User: The target is an archaeal Nmd3 N-terminal domain-containing protein: MTIYTKNQYYEAIFQLRPKNDEILNLIYGYIENDKAFISKEIHKKFGVDLYLSSKKTAVNISRKLKKRYKGEIKLSRKLYSVDRMTSKRLWRVTVLFRLNET
The starting design is an 83-residue minibinder: HLRRKLERVIRKKRRMRRKMRRLIRRMAELIRRLARARARGDRREAMRIENEIQEIDDELLFGKVKYGALEDEQNELEKALNQ

Here is the predicted structure of the unmutated complex.
């Protein structure tokens, strides 16, 4: 059995703009409830990028935030590999949630 | 003109809904085929079907977000037309 390290694994980048600690804490909770993990976290002056193990979790977080806060969702995806054994396409997704300023 | 924009959004929503319904029906068919492939031990066919189901699931996930954006646009146009 192959043991995989998860420190580099991700399927999605969730981008929160601008920074908001209340929303970030909600995002952490959603990730934990889905049993997903954060492989990398980048804090910038203008926002936070979370590298998530699950693209479904990333997209669903954006939908949950949209219901609770005024904001916009932008999605994009890129093919990053094809599994040679299964021919399965492996996508990486970027999910941006931009909070509307009041 | 706002009325024409609204009509375009409504048509886009209908097309998207029909596409998503077709994908849901396709996924239901694939789930039944997957069960049969597993029952007869056809692992290669089962893997192919699993991959197609995953691709449909991803497309539905993206579709839900896009449909939500169209709903928002429709609501804004209807609001503007009522003023």
């Amino acid at each position: 059995m192959t043991i995989y390290t998860k420190n580099q694994y991700y399927e999605a980048i969730f981008q929160l703009r601008p920074k908001n600690d209340e929303i970030l804490n909600l995002i952490y909770g959603y990730i934990e409830n889905d049993k997903a993990f954060i492989s990398k976290e980048i804090h910038k002056k203008f926002g936070v990028d979370l590298y998530l193990s699950s693209k479904k979790t990333a997209v669903n977080i954006s939908r949950k935030l949209k219901k609770r806060y005024k904001g916009e969702i932008k999605l994009s995806r890129k093919l990053y590999s094809v599994d040679r054994m299964t021919s399965k396409r492996l996508w990486r997704v970027t999910v941006l949630f931009r909070l509307n300023e009041t | 003109h706002l009325r024409r924009k609204l009509e375009r959004v409504i048509r886009k929503k209908r097309r998207m809904r029909r596409k998503m319904r077709r994908l849901i029906r396709r996924m239901a068919e694939l789930i039944r085929r997957l069960a049969r492939a597993r029952a007869r031990g056809d692992r290669r066919e089962a893997m192919r079907i699993e991959n197609e189901i995953q691709e449909i699931d991803d497309e539905l996930l993206f579709g839900k977000v896009k449909y939500g954006a169209l709903e928002d646009e429709q609501n804004e146009l209807e609001k503007a037309l009522n003023q």
Where do they meet?

Expert: The binder's second helix lies across a target helix bearing K55, K56, V59 and R63, and across strands bearing I73, L75, R77 and V93, reaching as far as T86 and K88. The site mixes positive charges with hydrophobic side chains. All structures and binding outcomes here are computed, not measured.

User: Does swapping the binder's Q54→M + V65→T give the target a stronger partner?

Expert: No, a far weaker one is predicted, with no reliable placement. V65 sits against the target's R63, I73 and L75, while Q54 only grazes the target. Threonine's hydroxyl may suit that greasy patch poorly, but either swap could be responsible.

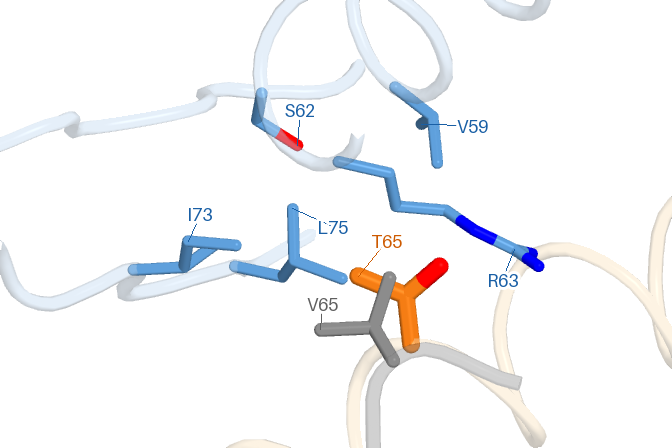
V65→T near the target's R63, I73 and L75, with the old side chain gray, the new one orange and target residues blue. Throughout, dashed lines are the polar contacts of just the one model drawn; only those that persist from model to model count as bonds in the text.

User: Is binding gained or reduced with E55→P + D57→Y?

Expert: Gained, in the prediction, making this the best design so far. Y57 gives up a salt bridge to the target's K56, and position 55 shifts its faint contact from the target's R89 to R77. The binder's N51 gains a backbone hydrogen bond to target S87, and M47 gains contacts nearby. The helix may be seated better, though neither swap can claim the credit alone.

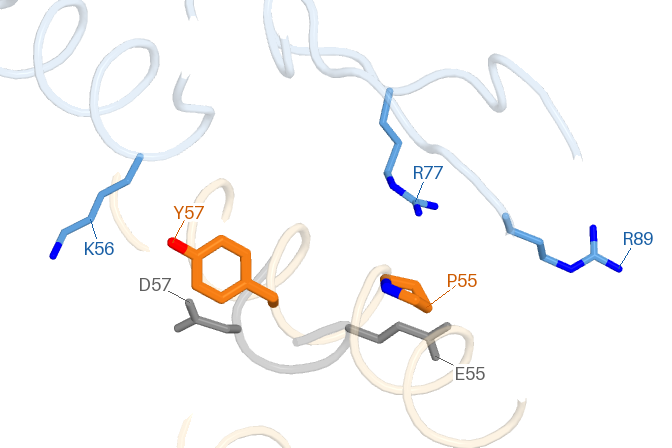
E55→P and D57→Y with the target's K56, R77 and R89.

User: Would you keep or drop M47→L + P55→E on top of that?

Expert: Drop it; predicted binding suffers badly. M47 touches the target's T86, S87 and K88, whereas leucine reaches only T86. The restored E55 pairs with target R89, but the binder's N51 loses its backbone hydrogen bonds to S87 and R89. The new salt bridge apparently cannot offset the losses.

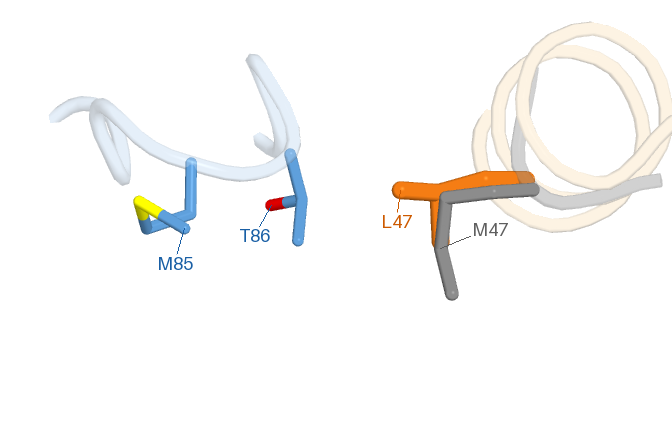
M47→L beside the target's M85 and T86, with the old binder laid onto the new pose.

User: Which way does binding move with D58→V?

Expert: Upward: predicted binding improves, and this becomes the best design so far. Aspartate forms salt bridges with the target's K55 and R77. Valine still touches both and also reaches target V93, while the binder's Q54 gains a hydrogen bond to the backbone of target W91 and P55 settles against that residue. Hydrophobic fit seems worth more here than charge pairing.

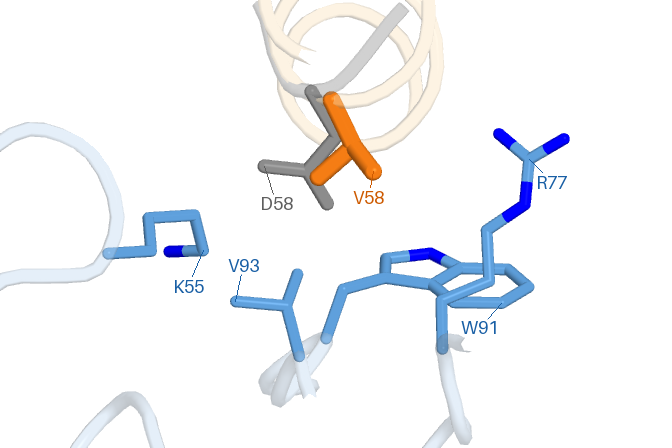
D58→V among the target's K55, R77, W91 and V93.

User: Does E59→Q + F62→M improve complementarity?

Expert: No, predicted binding worsens sharply, and the complex is uncertain. The swaps remove E59's charge, which pairs with the target's R77, and F62's ring, which covers target L75, S76, R77 and V93. Flexible methionine may replace that broad surface poorly, though this pair cannot separate the effects.

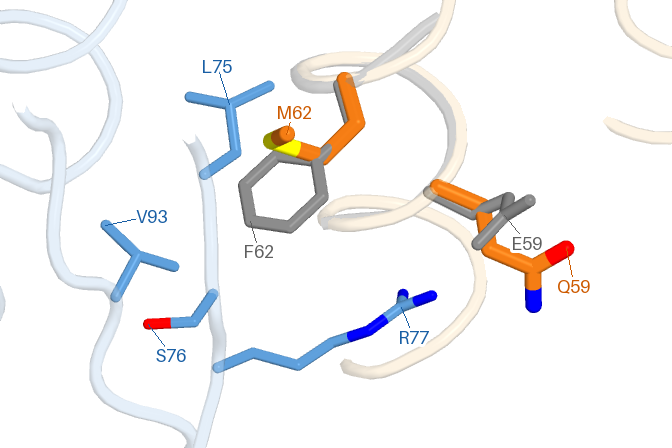
E59→Q and F62→M near the target's L75, S76, R77 and V93, laid onto the earlier design's pose.

User: Does N51→K + F62→Y make a stronger partner?

Expert: No, a much weaker one is expected, without a dependable pose. N51 hydrogen-bonds to the backbone of the target's S87 and R89, and lysine brings positive charge to that basic stretch. Tyrosine adds a hydroxyl where F62 meets hydrophobic residues. Either could be the trouble.

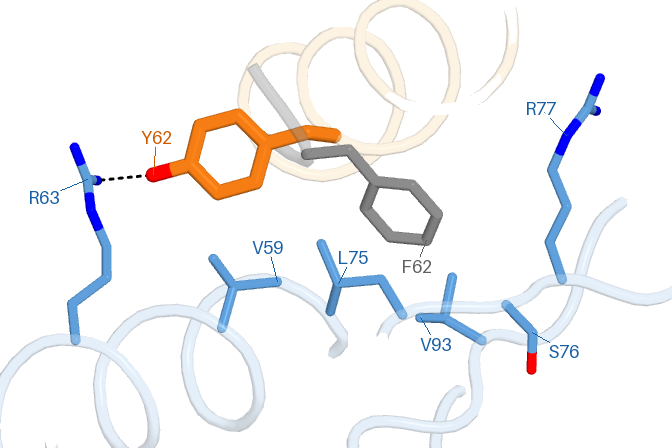
F62→Y with the target's V59, R63, L75, R77 and V93.

User: Is binding gained or reduced with P55→K?

Expert: Neither; it's predicted to stay about the same, so proline remains. Both side chains rest against the target's W91, suggesting that this contact doesn't need proline's ring.

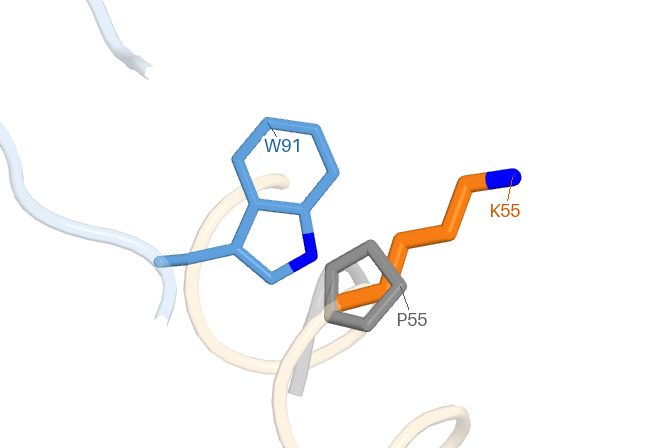
The binder's P55→K beside the target's W91.

User: Keep or drop V58→A?

Expert: Drop it; modelled binding falls steeply. Valine fits among the target's K55, R77 and V93, while alanine only brushes R77. Removing the aspartate is evidently not enough: the position seems to need bulk to fill the space.

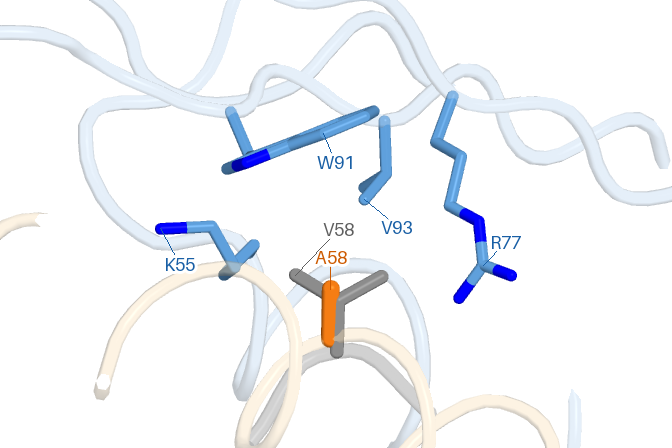
V58→A with the target's K55, R77, W91 and V93.

User: In which direction does E59→L shift binding?

Expert: No real change is predicted, and E59 stays. Leucine loses the salt bridge and hardly reaches the target's R77, so that ion pair appears dispensable. This points to F62→M as the likelier problem in the earlier E59→Q + F62→M variant.

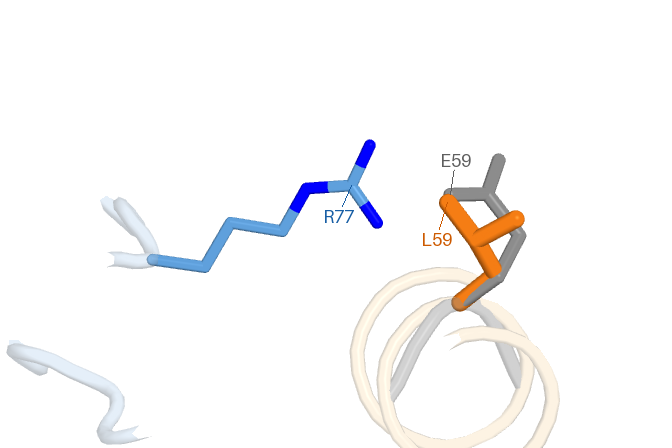
E59→L beside the target's R77.

User: Does V58→K + E59→D improve the fit?

Expert: No, computed binding is far worse, with no trustworthy arrangement. Lysine puts a positive charge where valine nestles between the target's K55 and R77, and aspartate shortens the acid that reaches R77. Since position 59 tolerates leucine, I suspect the lysine more.

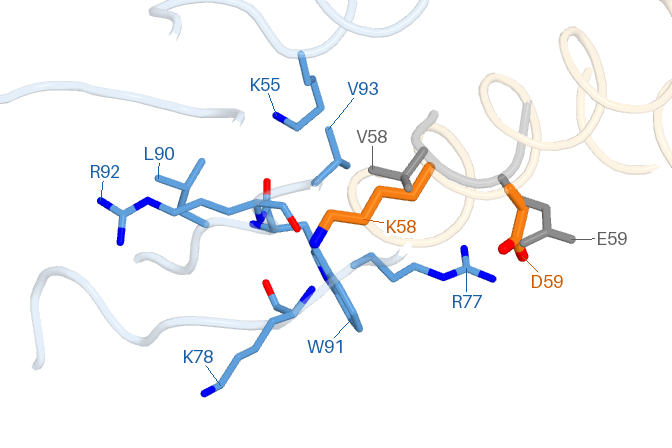
V58→K and E59→D near the target's K55, R77, W91 and V93, laid onto the earlier design's pose.

User: Would N51→L + Q54→L give a stronger partner?

Expert: No, a far weaker one is predicted, and its position is unresolved. N51 hydrogen-bonds to the target backbone at S87 and R89, and Q54 does so at R89 and W91. Leucine side chains cannot form these bonds, so the strand's polar groups probably go unsatisfied.

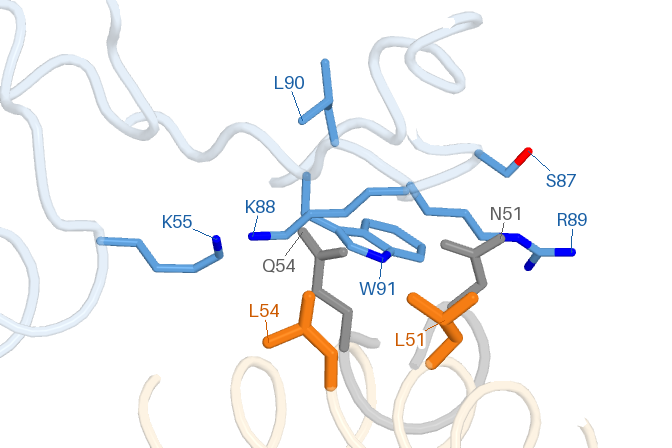
N51→L and Q54→L along the target's S87 to W91.

User: Is binding gained or reduced with F62→A?

Expert: Greatly reduced, by prediction, with no convincing docking. A methyl group cannot span the target's L75, S76, R77 and V93 as phenylalanine does. This single swap marks F62 as a likely anchor.

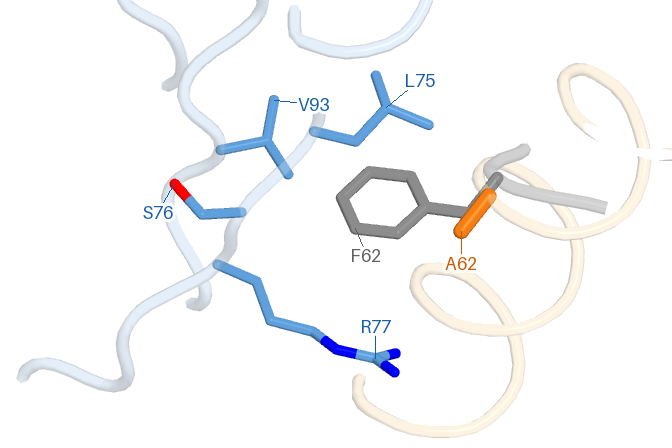
F62→A facing the target's L75, S76, R77 and V93, laid onto the earlier design's pose.

User: Would you keep I31→K?

Expert: Either way; predicted binding barely shifts, and I31 stays. The position is on the binder's first helix, and neither residue makes lasting contact with the target.

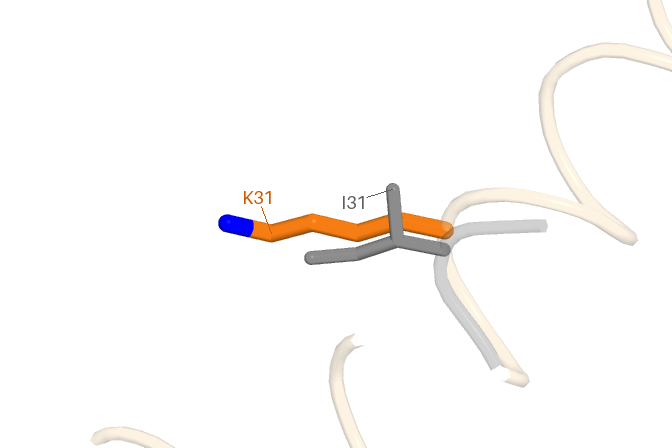
I31→K, with no target residue near enough to draw.

User: Which way does N51→D move binding?

Expert: Neither way, in the model, so N51 is retained. Aspartate trades hydrogen bonds to the backbone of the target's S87 and R89 for a salt bridge with R89, and the binder's M47 loses touch with target K88. One polar attachment seems able to replace the other.

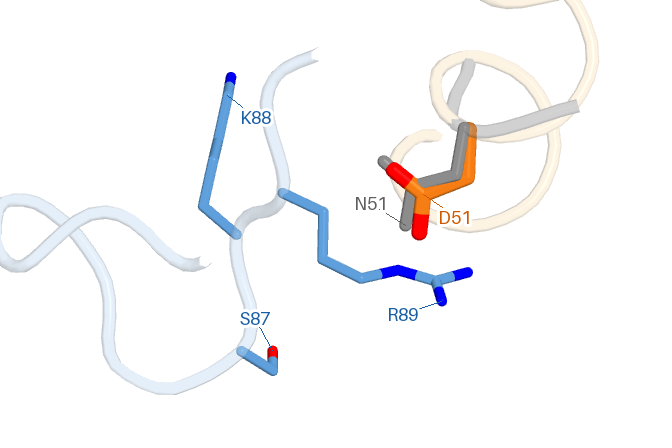
N51→D with the target's S87, K88 and R89.

User: Does L61→W improve complementarity?

Expert: No, predicted binding worsens greatly, and no clear pose emerges. Leucine lies against the target's K55 and K56. Tryptophan is probably too bulky for the space between the two helices.

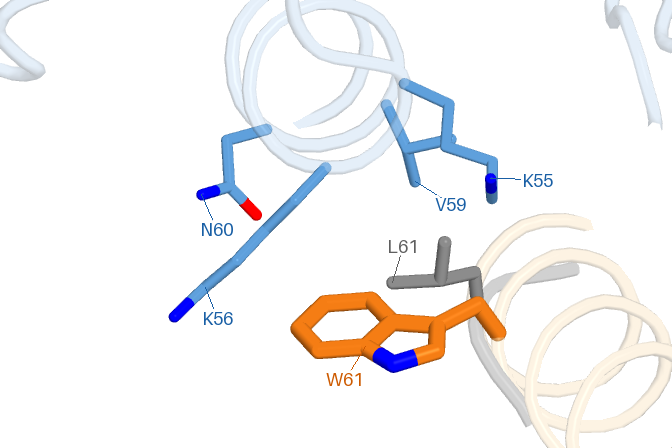
L61→W near the target's K55, K56, V59 and N60.

User: Is M47→Y + L61→Y a stronger partner?

Expert: No, it is modelled as much weaker, with doubtful placement. Rigid rings replace M47, against the target's T86 and K88, and L61, against its K55 and K56. Crowding is plausible at either spot.

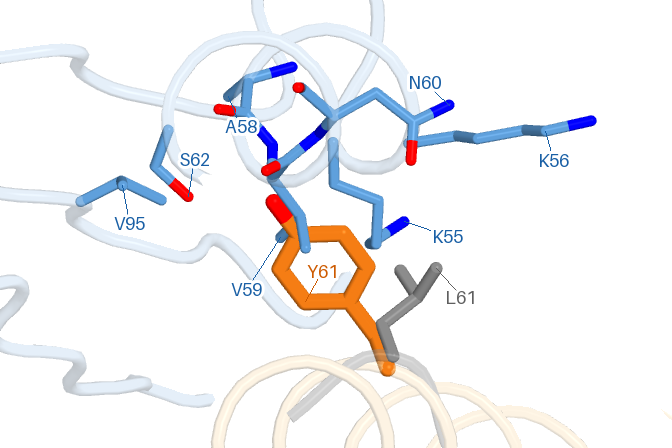
L61→Y near the target's K55, K56 and V59, laid onto the earlier design's pose.

User: Is binding gained or reduced with L61→Y alone?

Expert: Heavily reduced, the prediction says, again without a settled complex. This swap suffices for a large loss, leaving the effect of M47→Y unknown. Like tryptophan, tyrosine suggests that aromatic rings fit poorly beside the target's K55 and K56.

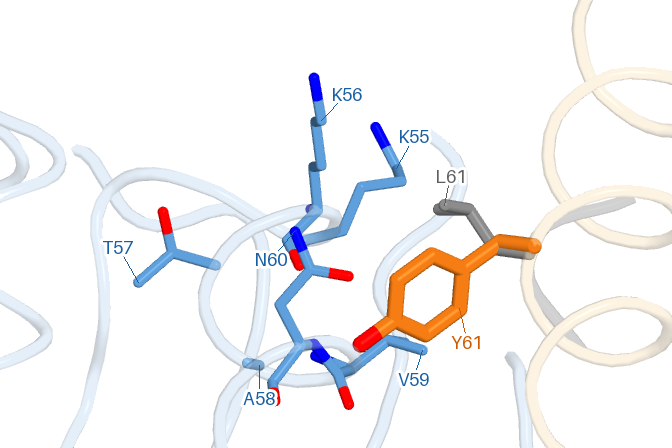
L61→Y alongside the target's K55 to N60, laid onto the earlier design's pose.

User: Keep or drop F62→D?

Expert: Drop it; predicted binding suffers, though less than with alanine. Aspartate still touches the target's L75 and forms a salt bridge with R77, but loses S76 and V93. The binder's L61 and V65 also shed contacts, while its D72 pairs with target K66. Charge pairing may partly compensate for the missing ring.

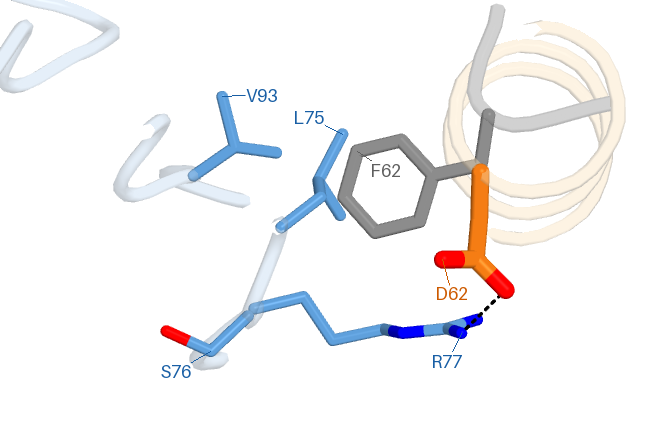
F62→D with the target's L75, S76, R77 and V93.

User: In which direction does Q54→I + D72→S take binding?

Expert: Downward: predicted binding deteriorates severely, and the pose is unreliable. Q54 hydrogen-bonds to the backbone of the target's R89 and W91 and leans on L90 and W91, whereas D72 only skims target K66. Losing the glutamine's amide is the likelier cause, though it is never swapped alone.

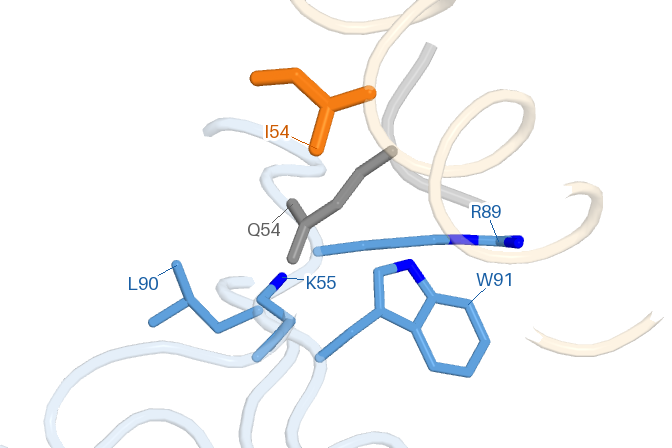
Q54→I with the target's K55, R89, L90 and W91.

User: Which design comes out best, and what does this target want?

Expert: The best carries E55→P + D57→Y + D58→V. It is predicted to bind far better than the start, with a confidently modelled interface: HLRRKLERVIRKKRRMRRKMRRLIRRMAELIRRLARARARGDRREAMRIENEIQPIYVELLFGKVKYGALEDEQNELEKALNQ

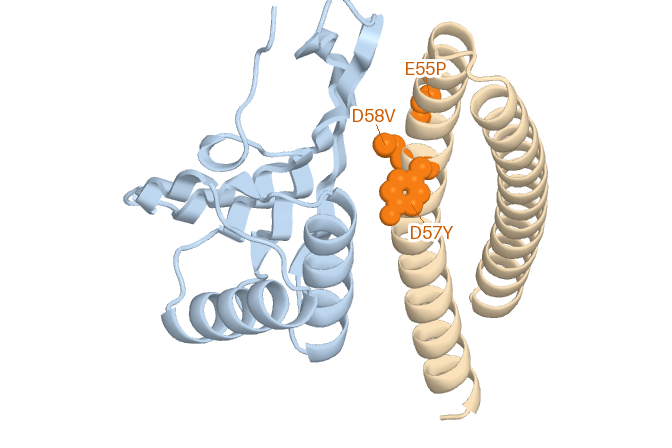
The final complex, target pale blue and binder pale orange, with side chains that differ from the start as orange spheres.

The predictions favor a hydrophobic center on the binder's second helix: valine at 58 among the target's K55, R77 and V93, phenylalanine at 62 over its L75, R77 and V93, and leucine at 61 against its K55 and K56. They disfavor shrinking 58 or 62 and putting large rings at 61.

Along the target's S87 to W91, they favor polar partners: asparagine or aspartate at binder position 51, and probably glutamine at 54. The binder's M47 and V65 flank the interface and look worth keeping, as does Y57, though all three change only in paired swaps. Position 55 accepts proline or lysine, and 59 glutamate or leucine.

Avoid choosing acids simply because the site is positively charged. The modelled gains both come with the loss of salt bridges, and close packing and backbone hydrogen bonds appear to count for more.